Mutating a nanobody against a histidine phosphatase family protein

The target is a histidine phosphatase family protein from Actinomycetota: MQLLLIRHGQSANNQVEAETGHGRDRVPDPHLTDLGRRQAQRLADHVAAGALPRPEVLFTSLMHRAVETAAPLAHALDLPLRGHTLLHEVNGVYTGAYTGLSTRGTPVPGSPAAVLHGITDRLQWPADADADGWYRRPFELPGDAWARALAVAAEFRDRFGDSGTTVGMVTHAWFSQYLLRALADWPPADDGDLPTWLELGNTGNVLVELDGVPGQARVLWLNRLDHLRPDELSS

The starting nanobody, numbered sequentially along its chain, is: EVQLVESGGGLVQPGGSLRLSCAASGGTIRFYEIGWFRQAPGKEREFVAAIKTSRGTTAYADSVKGRFTISADNSKNTAYLQMNSLKPEDTAVYYCAKRYSDVWEDWGQGTLVTVSS

Modelled complex:
Amino acid sequence: MQLLLIRHGQSANNQVEAETGHGRDRVPDPHLTDLGRRQAQRLADHVAAGALPRPEVLFTSLMHRAVETAAPLAHALDLPLRGHTLLHEVNGVYTGAYTGLSTRGTPVPGSPAAVLHGITDRLQWPADADADGWYRRPFELPGDAWARALAVAAEFRDRFGDSGTTVGMVTHAWFSQYLLRALADWPPADDGDLPTWLELGNTGNVLVELDGVPGQARVLWLNRLDHLRPDELSS
Amino acid sequence: EVQLVESGGGLVQPGGSLRLSCAASGGTIRFYEIGWFRQAPGKEREFVAAIKTSRGTTAYADSVKGRFTISADNSKNTAYLQMNSLKPEDTAVYYCAKRYSDVWEDWGQGTLVTVSS
Repeated sequence: MQLLLIRHGQSANNQVEAETGHGRDRVPDPHLTDLGRRQAQRLADHVAAGALPRPEVLFTSLMHRAVETAAPLAHALDLPLRGHTLLHEVNGVYTGAYTGLSTRGTPVPGSPAAVLHGITDRLQWPADADADGWYRRPFELPGDAWARALAVAAEFRDRFGDSGTTVGMVTHAWFSQYLLRALADWPPADDGDLPTWLELGNTGNVLVELDGVPGQARVLWLNRLDHLRPDELSS
Repeated sequence: EVQLVESGGGLVQPGGSLRLSCAASGGTIRFYEIGWFRQAPGKEREFVAAIKTSRGTTAYADSVKGRFTISADNSKNTAYLQMNSLKPEDTAVYYCAKRYSDVWEDWGQGTLVTVSS
């Protein structure tokens, strides 16, 4: 199989952090900015023009910014957009407060199906998600993010690994660190620490070739951004 | 796992200076974002400054801009907070932490800064 892994376009939280230098004023489930929407459209056009491998199956994280990024691509390819409960960013959906010597967010439900279907009628709601909110798990820790990445890697190998299928996946920068490692049998450091960082800009993409054999992965490129103009680049 | 230890706190008069250190062990700070936070008695922990150690990119809270400077020495595996023109309202326990996505983790134990005449 080939996996085209895509980071979502610029979100409101990405913009606020670029302006303020910190994440204190973040929202739990941000939308795309105007720039993020342009980036998503540029990516969709690039794929449709044959500049990237054409996905035959398209998955997305159920975070707003991921669905909004995937929608133009699903439209351009005339594909269903398959929602997936495990492609979300590390930590999950949460409100945050700093307390004492550690900071942990308070988990909140993800957006309801009705809200996310408002972005695109191509969205297929996953059978394992509550229609009133897709995120029902605790605040996710780095070790739990690694376990989730192992589960996703195993699922996609089992479903597609022995096929010639090109799979598109819209997900997130931090989760991609774990997922790419899980595909390559390259575990993080103790307790999920990431001393090596795989750079991935907004709508940046990775191409991985893999088969059904665990740990067999060939990374063809990282952080491809040639669909964007220089003034459309963001992180 | 990365462990962070703050040092350099103490008692100083208004207008004085202190330099805080955030020493890392069990990993390198080279590719991390390191932040300083402070907590005054009865208040919530607040952001002070951050540095992306690989690029040297910095950010500051408005209350400390022009008075405080964050830096990093990757060879010493240490981040620093130079605090100049200290005011009584800068009195707090100062913590350093490592960024993990939109949250801060691996908090140190803190170092007390008291600004009093």

All structures and binding effects here come from computation, and none has been measured.

The first candidate changes the binder's F to M at position 31, in CDR1, and Y to N at position 100, in CDR3. F31 grazes target P195, while Y100 rests against target V90, N91, P142, W174 and Y178 and hydrogen-bonds to Y178. What do these mutations do to the interaction?

They loosen it greatly in the prediction, so the starting design remains the reference, the best design so far. M31 has no stable partner, and N100 keeps only target P142 and W174. Asparagine probably fits this largely hydrophobic pocket poorly, though the two mutations are not separated.

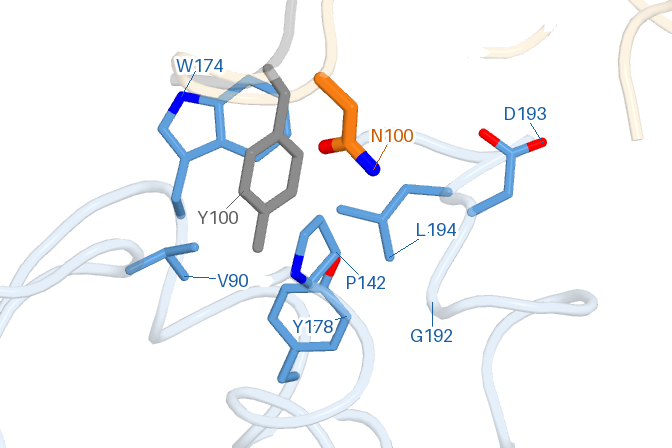
Y to N at position 100, with the old side chain gray, the new one orange, and target residues including P142, W174 and Y178 blue. The close-ups each come from a single predicted structure, whose polar contacts are dashed; a bond that most other predictions lack is treated as absent in the text.

Next come Y to T at position 32, A to V at position 50 in CDR2, and D to N at position 102. Y32 hydrogen-bonds to target D193 and touches L194, A50 brushes target G21, and D102 forms a salt bridge with target R26. Does this candidate gain or lose affinity?

It loses a great deal of predicted affinity. T32 makes no lasting contact, V50 meets target G21, and N102 trades the salt bridge for a hydrogen bond to target Y94. The lost charge pair is one plausible cause.

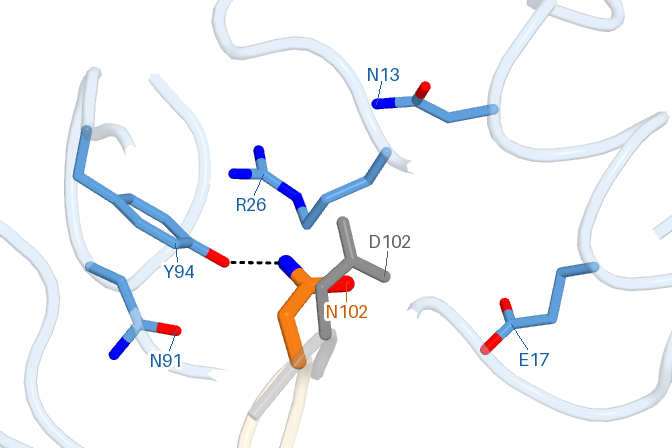
D to N at position 102, with target E17, R26 and Y94.

Another candidate carries Y to R at position 32 and E to S at position 105, in CDR3. Y32 engages target D193 and L194, while E105 only skims target P142. Is it at least as good as the reference?

Yes, its predicted binding is about equal, though the reference is kept. R32 lies against target W197, and S105 has no stable partner. Tyrosine therefore seems replaceable here, perhaps because arginine finds a compensating contact.

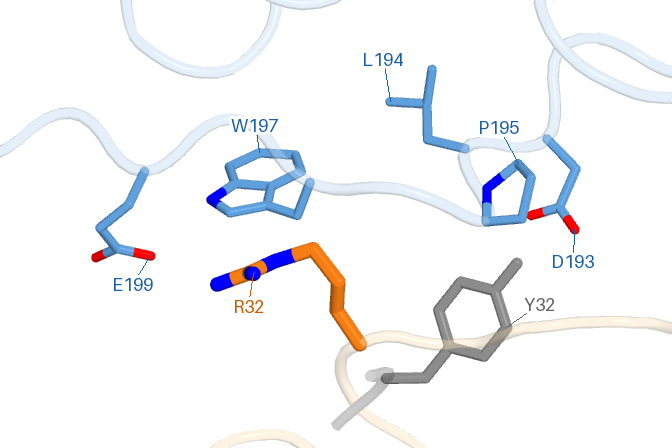
Y to R at position 32, with target D193, L194 and W197.

Three CDR3 mutations arrive together: Y to R at position 100, S to I at position 101, and V to L at position 103. Y100 fills its pocket, S101 touches target W174, and V103 touches target Y94 and F139. Is binding unchanged?

No, predicted binding falls sharply. The binder cannot be placed reliably, so there are no contacts to explain the loss.

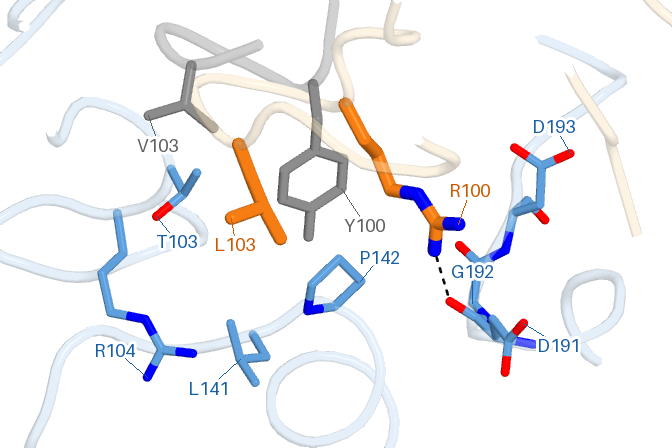
Y to R at position 100 and V to L at position 103, with target T103, R104, P142 and D193.

Consider A to E at position 59, Y to K at position 100, and W to Y at position 104. A59, in CDR2, touches target G21, Y100 occupies its pocket, and W104, in CDR3, leans on target Y98. What happens to the interaction?

It is predicted to become much looser. E59 hardly reaches target G21, while Y104 keeps target Y98 and adds a backbone hydrogen bond. K100 pairs with target D193 but retains only P142 from the pocket, suggesting that a salt bridge cannot replace the ring's packing.

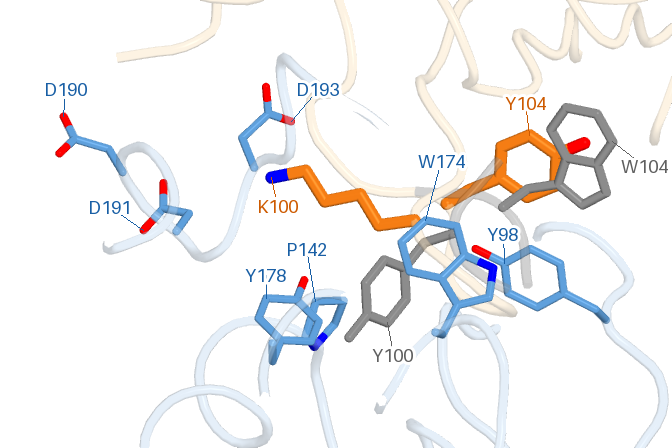
Y to K at position 100 and W to Y at position 104, with target Y98, P142 and D193.

A single mutation, A to Y at position 59, replaces a methyl group that touches target G21. Does affinity rise or fall?

Predicted affinity rises, and this candidate becomes the reference. Y59 covers target T20 as well as G21. Glycine leaves its backbone exposed, which probably offers a flat ring a good resting place.

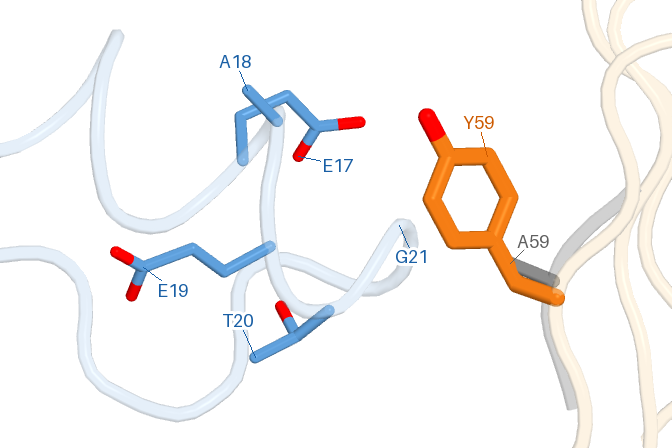
A to Y at position 59, with target E19, T20 and G21.

The next candidate adds F to W at position 31 and V to W at position 103. F31 brushes target P195 and W197, and V103 contacts target Y94, A97 and F139. Does it measure up to the reference?

Yes, it surpasses it in predicted binding, and both mutations are carried forward. W31 lies against target W197 and hydrogen-bonds to the P195 backbone. W103 keeps valine's partners, adds target G96, T103, R104 and G105, and hydrogen-bonds to the T103 backbone. Each indole brings more surface and a hydrogen-bond donor, so either or both may contribute.

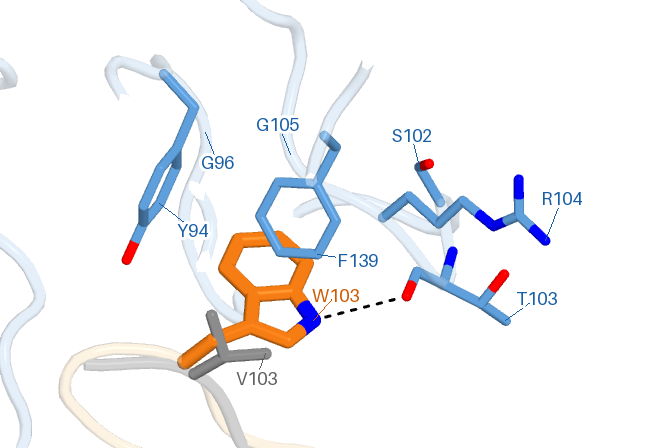
V to W at position 103, with target Y94, T103, R104 and F139.

Now take Y to I at position 100, S to K at position 101, and W to Q at position 103. Y100 sits in its pocket, S101 meets target W174, and W103 spreads across the target loop from Y94 to G105. Does binding stay the same?

No, modelled binding drops steeply. I100 touches only target W174, and Q103 has just a hydrogen bond to target Y94. K101 reaches target E89, V90, N91 and W174, apparently too little to offset losing two aromatic side chains.

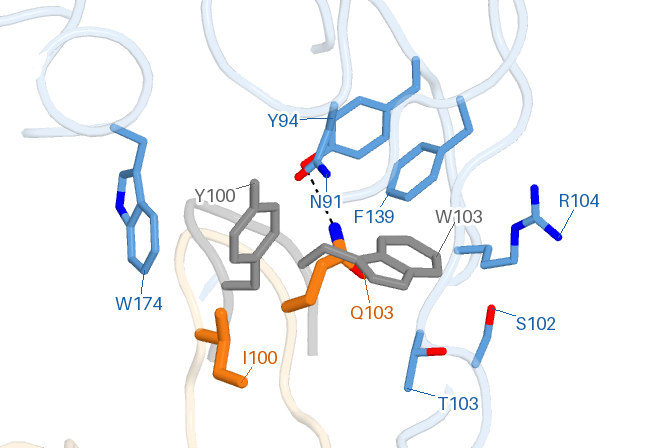
W to Q at position 103 and Y to I at position 100, with target Y94, F139 and W174.

On its own, S to G at position 101 removes a small side chain resting on target W174. What does that do to the interaction?

Nothing notable; the predicted interaction holds, and the reference stays. G101 only skims target V90, N91 and W174, and binder Y100 loses its hydrogen bond to target Y178. Neither the serine nor that bond appears essential.

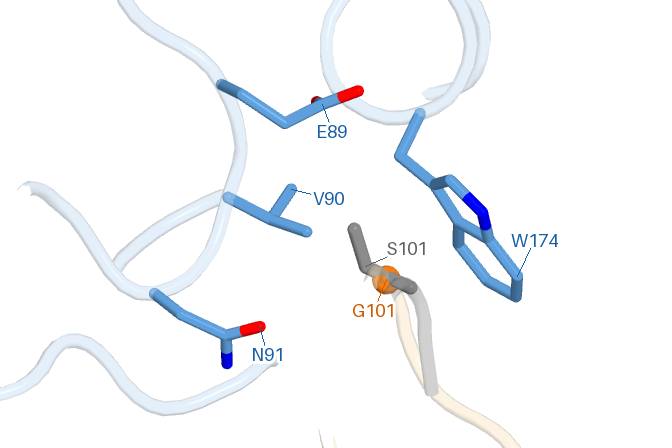
S to G at position 101, with target V90, N91 and W174.

In CDR1, G to D at position 27 alters a residue that lightly touches target D193. Is affinity gained or lost?

Much of the computed affinity is lost. D27 sits near the similarly negative target D193, as binder E105 now does, and binder Y32 loses its hydrogen bond to D193. Charge repulsion is the likely cause, though the loop may also need glycine's flexibility.

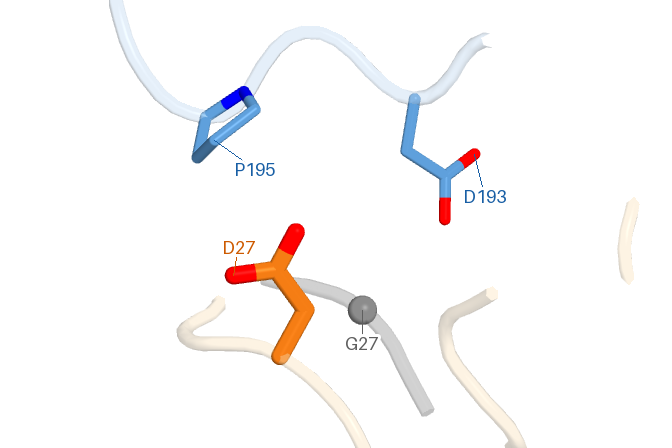
G to D at position 27, with target D193 and P195.

The next candidate has Y to F at position 32, R to I at position 99, and Y to R at position 100. Y32 contacts target W174, D193 and L194. R99 forms a salt bridge with target E17 and hydrogen-bonds to the G21 backbone, and Y100 fills its pocket. Does this one at least match the reference?

No, its predicted binding falls far short, and no trustworthy arrangement of the complex emerges. Removing polar links while putting a charge in the pocket could do harm at several places.

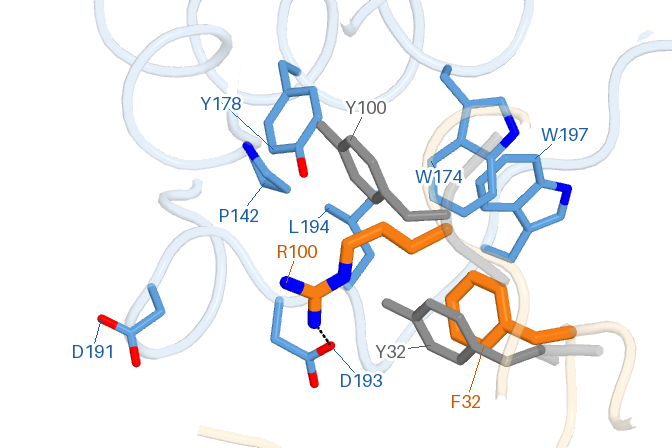
Y to R at position 100 and Y to F at position 32, with target W174, Y178 and D193.

Suppose the mutations are R to D at position 55, S to G at position 101, and D to E at position 102. R55, in CDR2, forms a salt bridge with target E199, S101 touches target W174, and D102 pairs with target R26. Is binding left as it was?

No, predicted binding goes up, and all three enter the reference. D55 has no stable partner, and G101 makes only light contact. E102 keeps the salt bridge and also touches and hydrogen-bonds to target N13. Since G101 alone is neutral, glutamate's longer reach is a plausible explanation, but D55 may contribute.

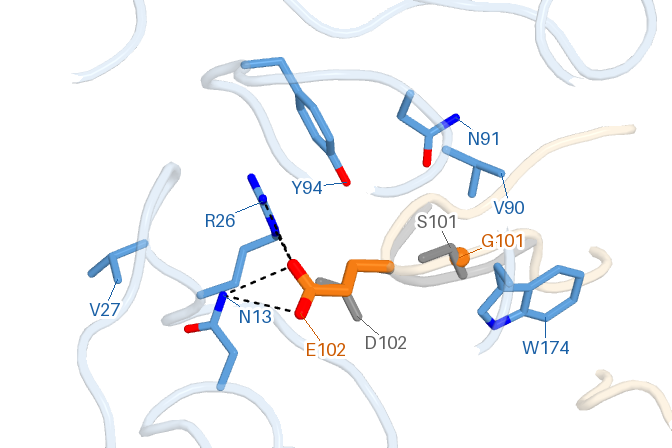
D to E at position 102 and S to G at position 101, with target N13, R26 and W174.

Then come R to I at position 30, A to V at position 50, and Y to L at position 59. R30, in CDR1, has no regular partner, A50 grazes target G21, and Y59 now covers target E19, T20 and G21. How does the interaction respond?

It loosens in the prediction. I30 stays unengaged, V50 meets target G21, and L59 keeps target T20 and G21 but loses E19. Binder R99 also loses its bond to target G21. Leucine may cover this patch less well, or valine may crowd it.

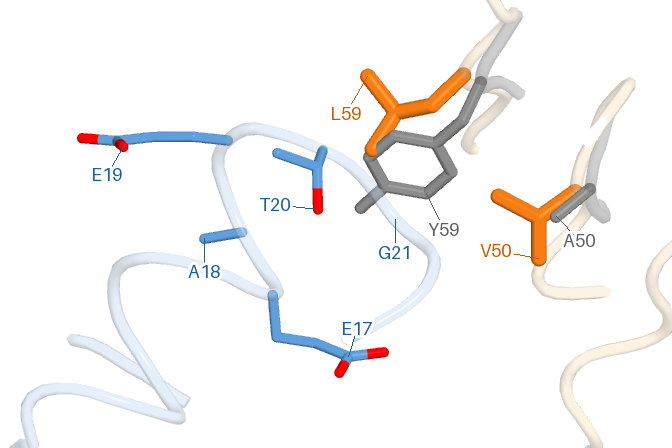
Y to L at position 59 and A to V at position 50, with target E19, T20 and G21.

Take W to F at position 31 with Y to T at position 100. W31 holds target P195 and W197, and Y100 occupies its pocket. Does affinity rise or fall?

Predicted affinity falls steeply, and no reliable complex is found. Phenylalanine lacks the indole's hydrogen-bond donor and threonine lacks a ring, so either could matter.

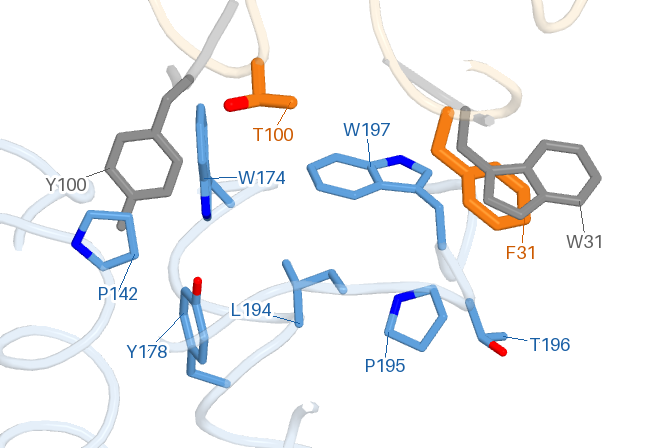
Y to T at position 100 and W to F at position 31, with target W174, Y178, P195 and W197.

T to K at position 28 changes a CDR1 residue whose backbone hydrogen-bonds to target D193. Is this candidate as good as the reference?

No, its modelled binding falls short. Despite its positive charge, K28 finds no lasting partner, and binder W31 and Y32 lose contact with target W197 and W174, respectively. The loop may have shifted.

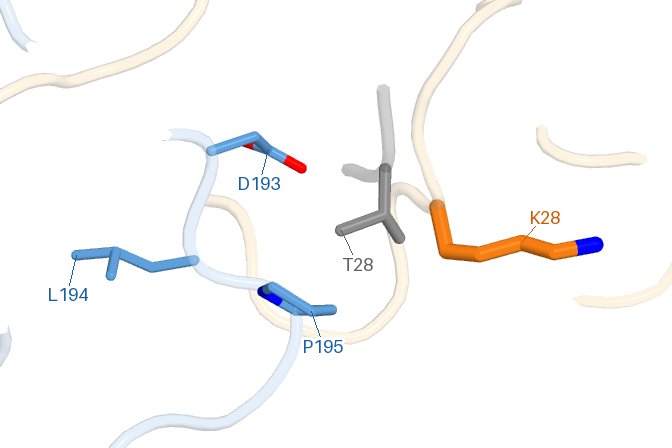
T to K at position 28, with target D193, L194 and P195.

Another candidate pairs A to Y at position 50 with R to N at position 99. A50 grazes target G21, and R99 holds target E17 and G21. Is binding unchanged?

No, predicted binding drops heavily, and the binder's placement is too uncertain to read contacts from. Asparagine cannot make the salt bridge, and tyrosine may be too bulky.

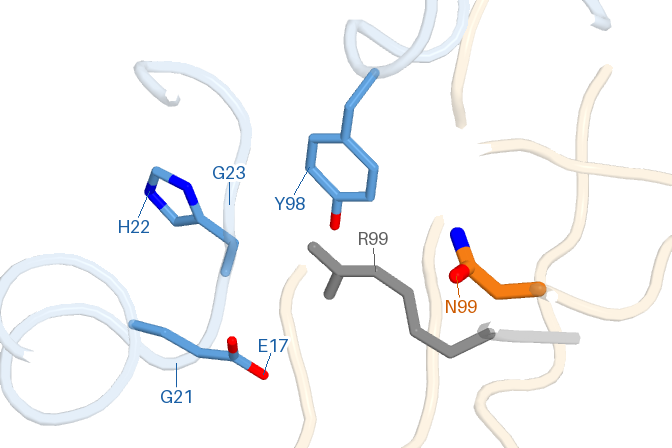
R to N at position 99, with target E17, G21 and H22.

Consider G to M at position 27, T to P at position 28, and Y to W at position 100. G27 and T28 lie beside target D193, and Y100 fills its pocket. What happens to the interaction?

It loosens greatly in the prediction. M27 reaches target A189, D193 and P195, while P28 loses the backbone bond. W100 keeps tyrosine's partners, adds target E140, L141 and A145, and hydrogen-bonds to Y178. These extra contacts do not explain the loss; a disturbed CDR1 might.

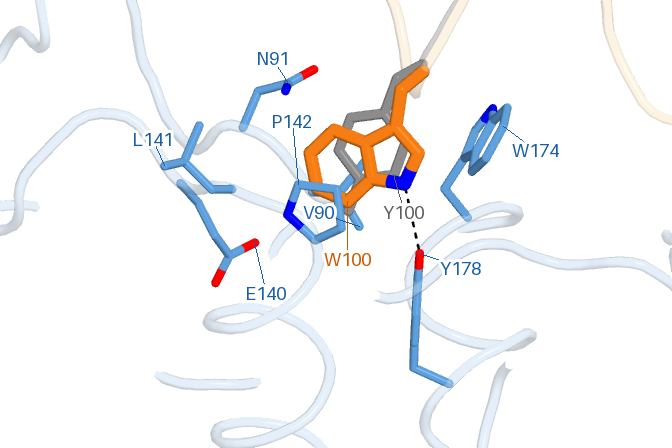
Y to W at position 100, with target L141, P142, W174 and Y178.

The best design, predicted to bind far better than the start, carries W31, D55, Y59, G101, E102 and W103: EVQLVESGGGLVQPGGSLRLSCAASGGTIRWYEIGWFRQAPGKEREFVAAIKTSDGTTYYADSVKGRFTISADNSKNTAYLQMNSLKPEDTAVYYCAKRYGEWWEDWGQGTLVTVSS

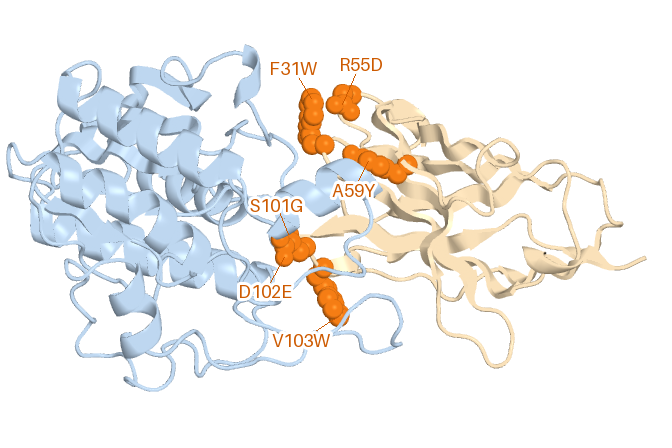
The final complex, with the target pale blue, the binder pale orange, and side chains that differ from the start as orange spheres.

The predictions favor aromatic binder side chains: Y100 in the pocket around target W174, W103 against target Y94 and F139, W31 beside target P195 and W197, and Y59 over target T20 and G21. They also favor complementary charges, with R99 facing target E17 and E102 facing target R26. Position 101 tolerates serine or glycine. Among the gains, only Y59 is tested alone.

They disfavor negative charge at position 27, lysine at position 28, larger residues at position 50 and every replacement tried for Y100, although changes at those last two positions always come with other mutations.